User: How can a binder cover a hydrophobic patch while also satisfying the charged side chains and exposed backbone around it? That is the problem at this site on the nickel-type superoxide dismutase maturation protease from a Candidatus Saccharibacteria bacterium.

Target: MKKMLYIRRVVGKSMWPILDPEQVVLVMRKRRYREEDVVVILHDGKEKIKRIREEHRGRFDMRGDNPARSTDSRHFGLIEKSDIIGKVIWPRV

Starting nanobody: EVQLVESGGGLVQTGDSLRLSCAASGSGFPITAAAWFRQAPGKQRELVARVEKDGSTYYADFAKVRFTISRDTAKQTVYLQMSSLRPEDTAVYYCAVKIFFSVYWGQGTQVTVSS

Predicted complex (target, then binder):
């Protein structure tokens, strides 16, 4: 059975200043993800936290809120829905 | 319910100064951190400046010399002082304030800098 709820700790500064390093977030698996959702993705065997800038027919352009410290879709292209672990549902972002 | 009121934007000429304000109300907790972002048409929203709860600040390279972020904790208000404005500073400016663990976004205020 797939888990629906996860607790995660923010690593790095890609979402700074919206999420601080070491900050705890709650993440929920969703059937759909929308623009401006902050999500955890699986990329290169690692979990990364990003904001959805745009959706293009089920594929997602991911961006960190801190472009200078973010490796995101500017570097690795669009992300498939199946690679999204879930949406940050707490705290408000 | 937290409410943010942004003000201070408008149309100005190259070289002018503007002060943006972002006032938070409806919370019993103080602002612990705040930031300003901007978004020009067709571009990604980008960080302009942030102030931490300890008072330390961060500025994007384009803002480092010309812009100052500050806050008035008694008024629950965050400011962005912009000087020596240029046409490339034209954008919608958004404040983001952290209260407790949550971030609240303003609706944005337009700044337009003409030649």
């Amino acid at each position: 059975m797939k888990k629906m709820l996860y607790i995660r700790r923010v690593v790095g500064k890609s979402m700074w200043p919206i999420l601080d390093p070491e900050q705890v977030v709650l993440v929920m698996r969703k059937r759909r993800y929308r623009e401006e959702d902050v999500v955890v993705i699986l990329h290169d065997g690692k979990e990364k936290i990003k904001r959805i800038r745009e959706e293009h027919r089920g594929r997602f352009d991911m961006r960190g809120d801190n472009p200078a410290r973010s490796t995101d879709s500017r570097h690795f292209g669009l992300i498939e829905k199946s690679d999204i672990i879930g949406k940050v549902i707490w705290p408000r972002v | 319910e937290v409410q943010l009121v942004e003000s201070g934007g408008g149309l100005v000429q190259t070289g002018d100064s503007l002060r943006l304000s972002c006032a938070a109300s409806g919370s019993g907790f103080p602002i612990t951190a705040a930031a300003w972002f901007r978004q020009a048409p067709g571009k990604q929203r980008e960080l302009v400046a942030r102030v931490e709860k300890d008072g330390s600040t961060y500025y994007a390279d384009f803002a480092k010399v010309r812009f100052t972020i500050s806050r008035d904790t008694a008024k629950q208000t965050v400011y962005l002082q912009m000087s020596s404005l240029r046409p490339e500073d034209t954008a919608v400016y958004y404040c983001a304030v952290k209260i407790f663990f949550s971030v609240y976004w303003g609706q944005g205020t337009q700044v337009t800098v003409s030649s």

Expert: The patch is the target's Trp16, Pro17 and Ile18, covered largely by nanobody framework residues, while the CDR3 loop runs alongside the target's tail, Trp90 to Val93. Numbering is sequential along each chain, not an antibody scheme. All structures and outcomes here are computed predictions, not measurements.

User: Weaker or stronger: the binder with serine 102 to leucine, in CDR3?

Expert: Much weaker, by prediction. Ser102 rests against the target's Arg92 and hydrogen bonds to its backbone, whereas the leucine variant cannot be placed reliably. A greasy, branched side chain may be unsuited to this polar spot.

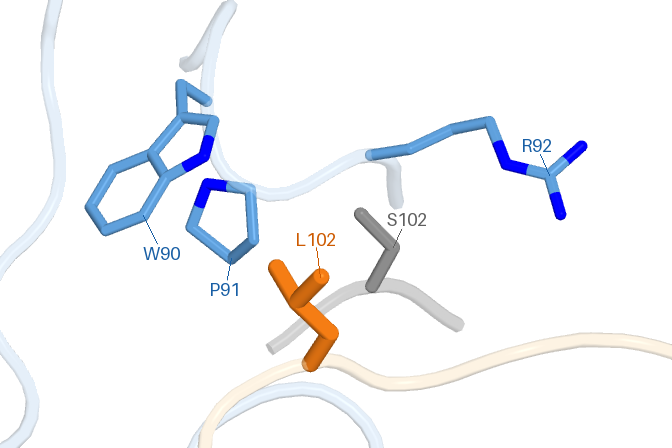
Serine 102 to leucine, with the old side chain gray, the new one orange, and the target's Trp90, Pro91 and Arg92 blue. The close-ups each come from a single predicted structure, whose polar contacts are dashed; only those that persist from model to model count as bonds in the text.

User: If serine 56 to threonine, in CDR2, were the only difference from the parent sequence, meaning the best design so far, would binding remain the same?

Expert: Yes, it is predicted to stay about the same. Neither residue keeps in contact with the target, so the extra methyl group has little to act on. Ties leave the parent sequence unchanged.

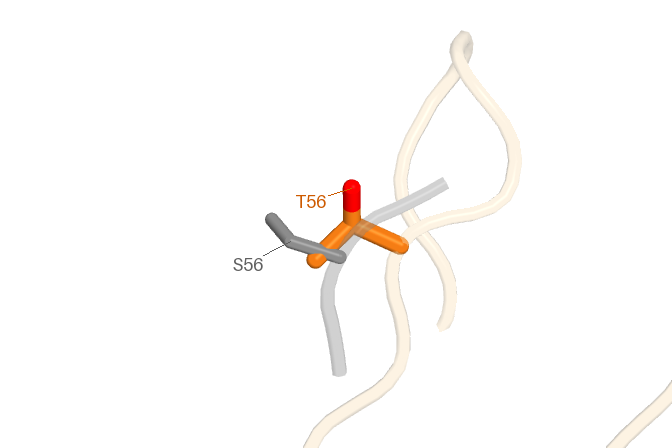
Serine 56 to threonine, with no target residue near enough to draw.

User: Claim: the variant with valine 103 to glutamate, in CDR3, and the parent sequence bind about equally. True or false?

Expert: False; the variant is predicted to bind far worse. Val103 sits against the target's Ile18 and forms a main-chain hydrogen bond with the backbone of target Arg92. With glutamate, no convincing complex emerges, plausibly because burying a charge beside isoleucine is costly.

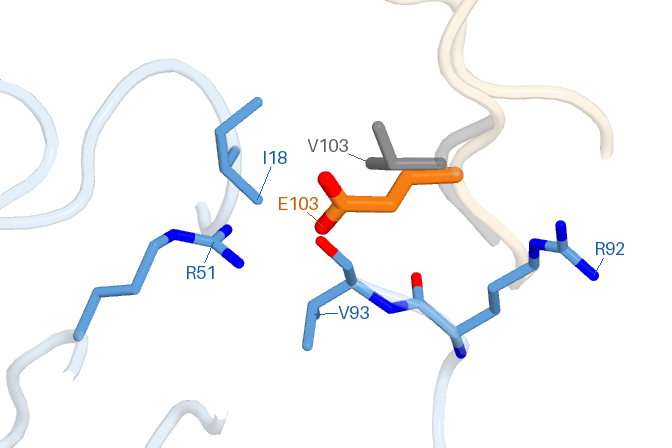
Valine 103 to glutamate, overlaid on the parent's pose, with the target's Ile18, Arg51, Arg92 and Val93.

User: If the parent sequence acquires serine 102 to tryptophan, which direction does binding move?

Expert: Downward, the prediction says. The binding mode becomes uncertain, and with it the contacts serine makes to target Arg92. The penalty is milder than with the smaller leucine, so size alone cannot explain it.

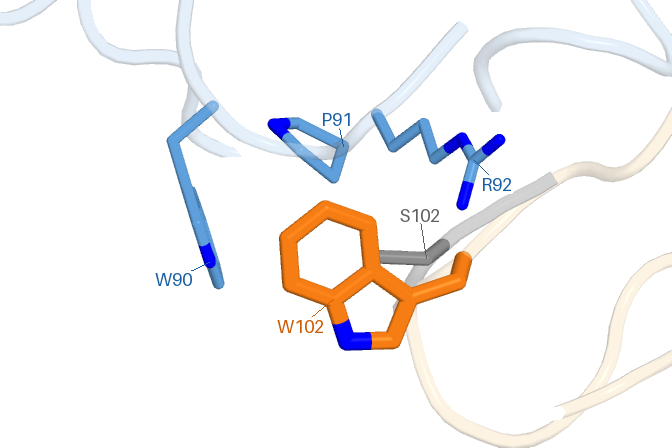
Serine 102 to tryptophan, beside the target's Trp90, Pro91 and Arg92.

User: Weaker or stronger: the binder with tyrosine 104 to phenylalanine, in CDR3?

Expert: Neither, as modelled. Both rings lie against the target's Arg92, suggesting that the hydroxyl adds little. Tyr104 stays.

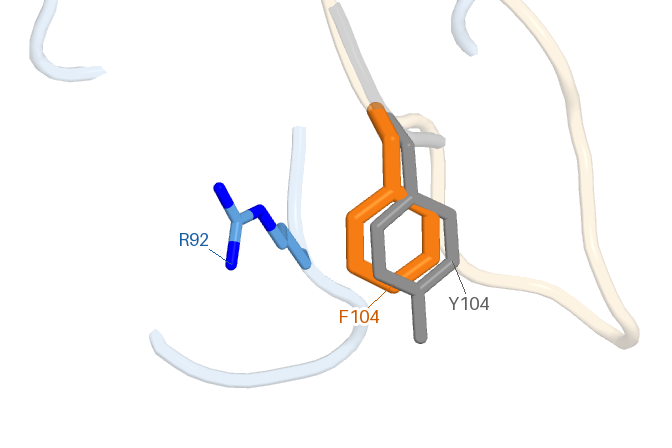
Tyrosine 104 to phenylalanine, with the target's Arg92.

User: If serine 102 to aspartate were the only change, would binding remain the same?

Expert: No, predicted binding increases, and Asp102 enters the parent sequence. Like serine, it touches the target's Arg92 and hydrogen bonds to its backbone, so the contacts do not explain the gain. A short polar group may simply fit well here; no salt bridge appears.

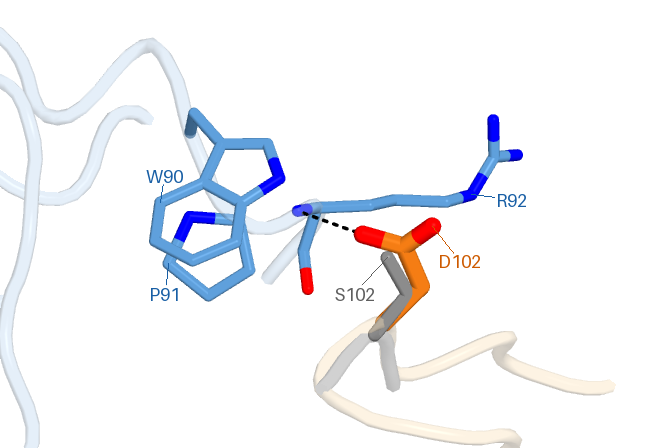
Serine 102 to aspartate, alongside the target's Trp90, Pro91 and Arg92.

User: Claim: tyrosine 58 to phenylalanine, in CDR2, leaves binding about equal to that of the new parent sequence. True or false?

Expert: True, by prediction. Either ring meets the target's Trp16, so this hydroxyl also seems dispensable. The change is not kept.

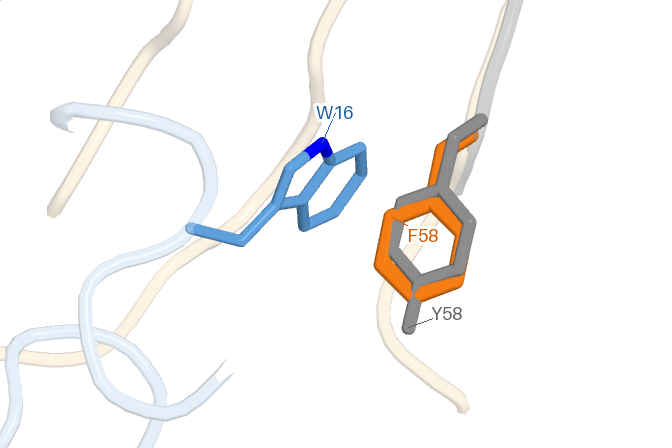
Tyrosine 58 to phenylalanine, next to the target's Trp16.

User: Suppose the parent sequence acquires arginine 50 to leucine, in CDR2. Which way does binding move?

Expert: Sharply downward, as computed. Arg50 lies against the target's Trp16 and Pro17, hydrogen bonds to that proline's backbone and forms a salt bridge with target Asp20. Leucine yields no dependable placement. The position may need a long, flexible side chain with a positive tip.

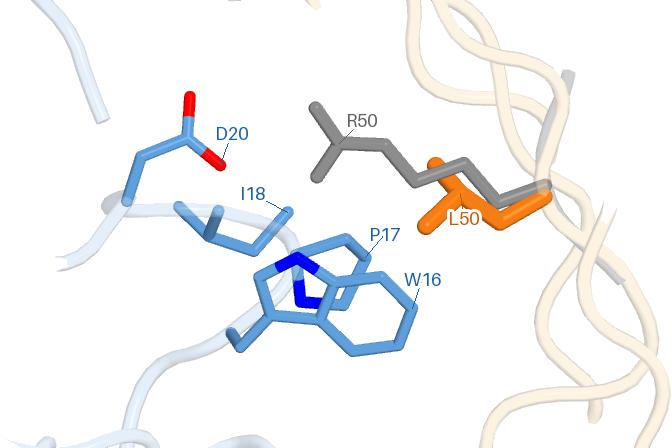
Arginine 50 to leucine, overlaid on the parent's pose, with the target's Trp16, Pro17, Ile18 and Asp20.

User: Weaker or stronger: the binder with tyrosine 58 to glutamate?

Expert: Neither, in the prediction. Glutamate still touches the target's Trp16, so a ring seems unnecessary. Elsewhere, binder Arg45 gains a salt bridge with target Asp65, while binder Arg50 loses its hydrogen bond to target Pro17. These shifts may offset each other, and Tyr58 stays.

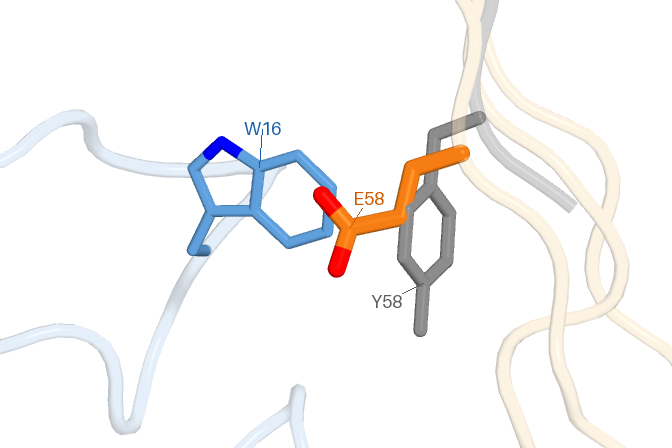
Tyrosine 58 to glutamate, with the target's Trp16.

User: If alanine 33 to tryptophan, in CDR1, were the only difference from the parent sequence, would binding remain the same?

Expert: No, it is predicted to increase, and Trp33 is carried forward. Alanine makes no lasting contact, but the indole reaches the target's Pro17 and Ile18, probably covering more of the hydrophobic patch. The binder also adjusts elsewhere: its Gly42 backbone gains a hydrogen bond to target Arg53, its Gln44 loses one to target Arg63, and its Lys98 loses one to the backbone of target Ile18.

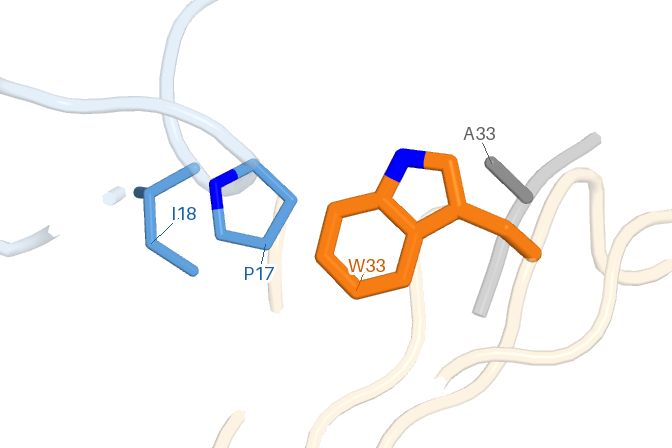
Alanine 33 to tryptophan, with the target's Pro17 and Ile18.

User: Claim: the arginine 50 to lysine variant and the parent sequence bind about equally. True or false?

Expert: False; the variant is predicted to bind better, and Lys50 is kept. By this step, Arg50 only rests against the target's Trp16 and Pro17, without its earlier polar contacts, and lysine does the same. Binder Gln44 regains its hydrogen bond to target Arg63. The slimmer cation may fit more easily now that Trp33 shares the patch, though the local contacts do not establish that.

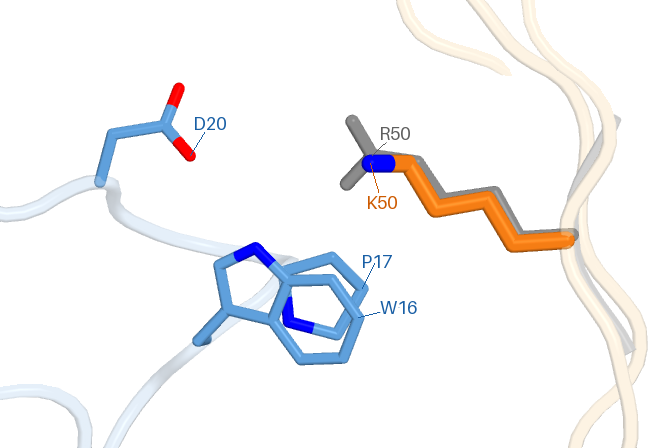
Arginine 50 to lysine, near the target's Trp16, Pro17 and Asp20.

User: If the parent sequence acquires valine 103 to tyrosine, which direction does binding move?

Expert: Far downward, by prediction. Valine's contact with target Ile18 and its backbone pairing with target Arg92 give way to a poorly defined complex. Taken with glutamate, this suggests a snug nonpolar space that accepts neither a charge nor a large ring.

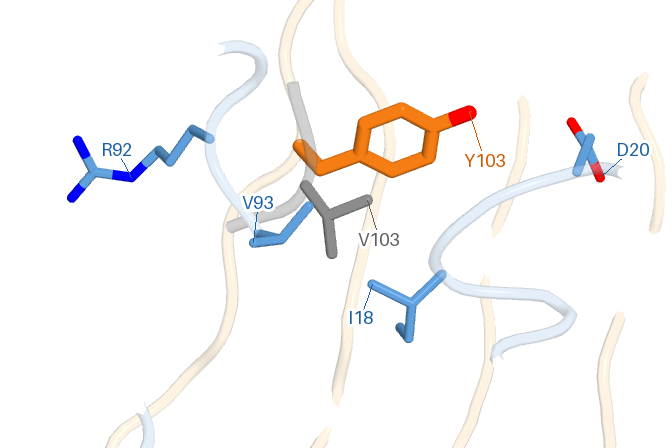
Valine 103 to tyrosine, overlaid on the parent's pose, with the target's Ile18, Asp20, Arg92 and Val93.

User: Weaker or stronger: the binder with aspartate 102 to asparagine?

Expert: Neither, as computed. The neutral amide retains both the packing against target Arg92 and the hydrogen bond to its backbone. Aspartate's advantage over serine therefore probably owes more to shape and polarity than to charge. Asp102 remains.

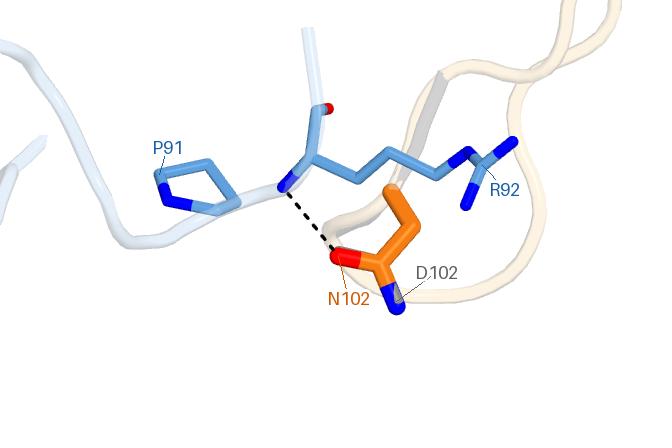
Aspartate 102 to asparagine, beside the target's Pro91 and Arg92.

User: If glutamate 52 to alanine, in CDR2, were the only change, would binding remain the same?

Expert: Yes, predicted binding is about level. Glu52 hydrogen bonds to the target's Trp16 in the starting design, but has no persistent partner on the target by this step, and neither does alanine. Binder Gln44 loses its hydrogen bond to target Arg63 at no evident cost. Glu52 stays.

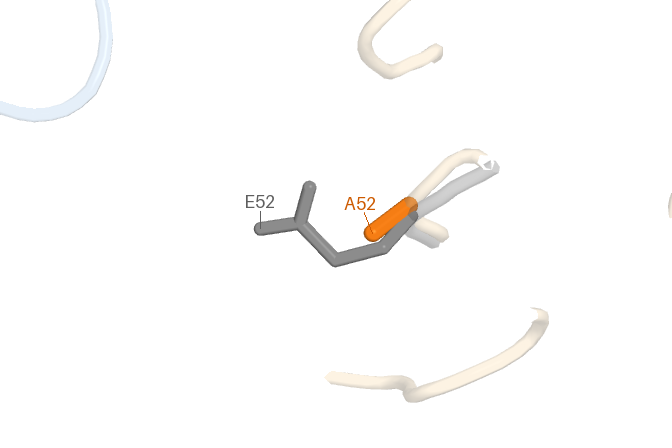
Glutamate 52 to alanine, with no target residue close enough to show.

User: Claim: the tryptophan 33 to leucine variant and the parent sequence bind about equally. True or false?

Expert: False; its modelled binding is far worse. Tryptophan spans the target's Pro17 and Ile18, whereas leucine only grazes the proline. Binder Lys98 recovers its hydrogen bond to the backbone of target Ile18, without making up the loss. Hydrophobicity without reach appears insufficient.

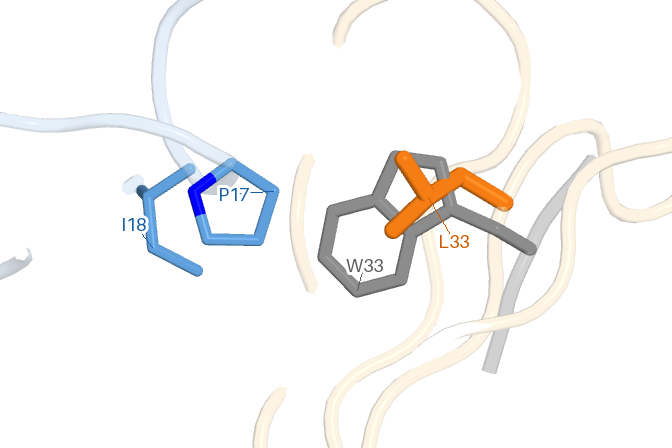
Tryptophan 33 to leucine, with the target's Pro17 and Ile18.

User: Suppose the parent sequence acquires tryptophan 33 to tyrosine. Which way does binding move?

Expert: Steeply downward, in the prediction. Tyrosine touches the target's Pro17 and hydrogen bonds to its backbone, but lacks tryptophan's contact with target Ile18. The bond from binder Gly42 to target Arg53 also disappears. A new hydrogen bond apparently cannot replace the indole's broad coverage, and Trp33 stays.

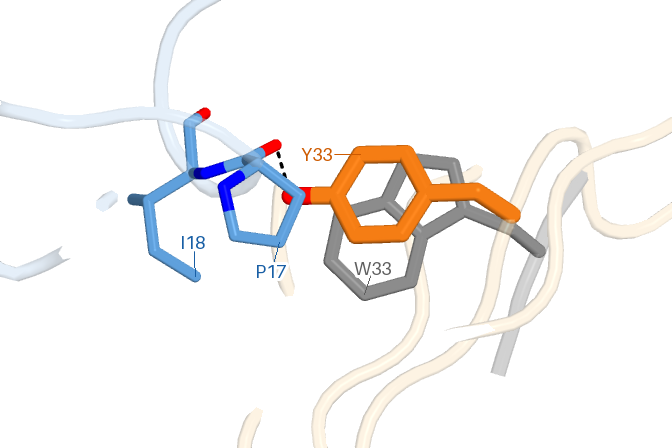
Tryptophan 33 to tyrosine, beside the target's Pro17 and Ile18.

User: Weaker or stronger: the binder with tyrosine 104 to tryptophan?

Expert: Neither, by prediction, so Tyr104 remains. The larger ring lies against target Arg92 as tyrosine and phenylalanine do, suggesting that any of these aromatic faces serves. Binder Gln44 loses its hydrogen bond to target Arg63, and binder Lys50 its contact with target Trp16, with little net effect.

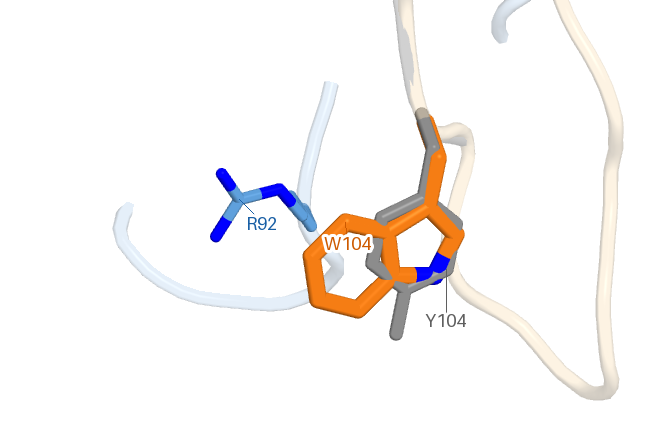
Tyrosine 104 to tryptophan, next to the target's Arg92.

User: Which design comes out best overall?

Expert: The one combining serine 102 to aspartate, alanine 33 to tryptophan and arginine 50 to lysine. It is predicted to bind far better than the start, with a confidently modelled interface.

Final sequence: EVQLVESGGGLVQTGDSLRLSCAASGSGFPITWAAWFRQAPGKQRELVAKVEKDGSTYYADFAKVRFTISRDTAKQTVYLQMSSLRPEDTAVYYCAVKIFFDVYWGQGTQVTVSS

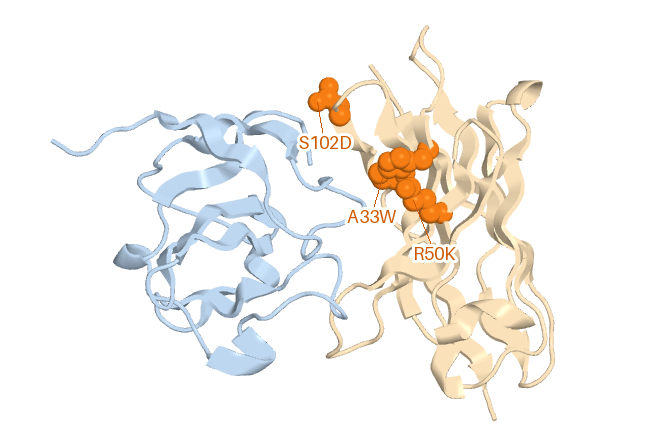
The whole final complex, with the target pale blue, the binder pale orange and the changed side chains as orange spheres.

User: What does this target want from a binder?

Expert: The predictions favor broad coverage of its Trp16, Pro17 and Ile18. On the binder, that means tryptophan at 33, a compact nonpolar residue such as valine at 103, and a long cation at 50, preferably lysine when Trp33 is present. Framework Phe37, Leu47 and Trp105 also cover the patch, while binder Lys98 and Arg45 form salt bridges with target Asp20 and Glu36, respectively, though no step tests these positions.

Along the target's Arg92, the predictions favor backbone pairing from binder position 103, a short polar aspartate or asparagine at 102, and any of the tested aromatic rings at 104. Binder positions 52, 56 and 58 tolerate the changes tried, without gain. The choices to avoid, as modelled, are large hydrophobic residues at 102, glutamate or a bulky ring at 103, leucine at 50, and side chains at 33 that cannot reach both Pro17 and Ile18 of the target.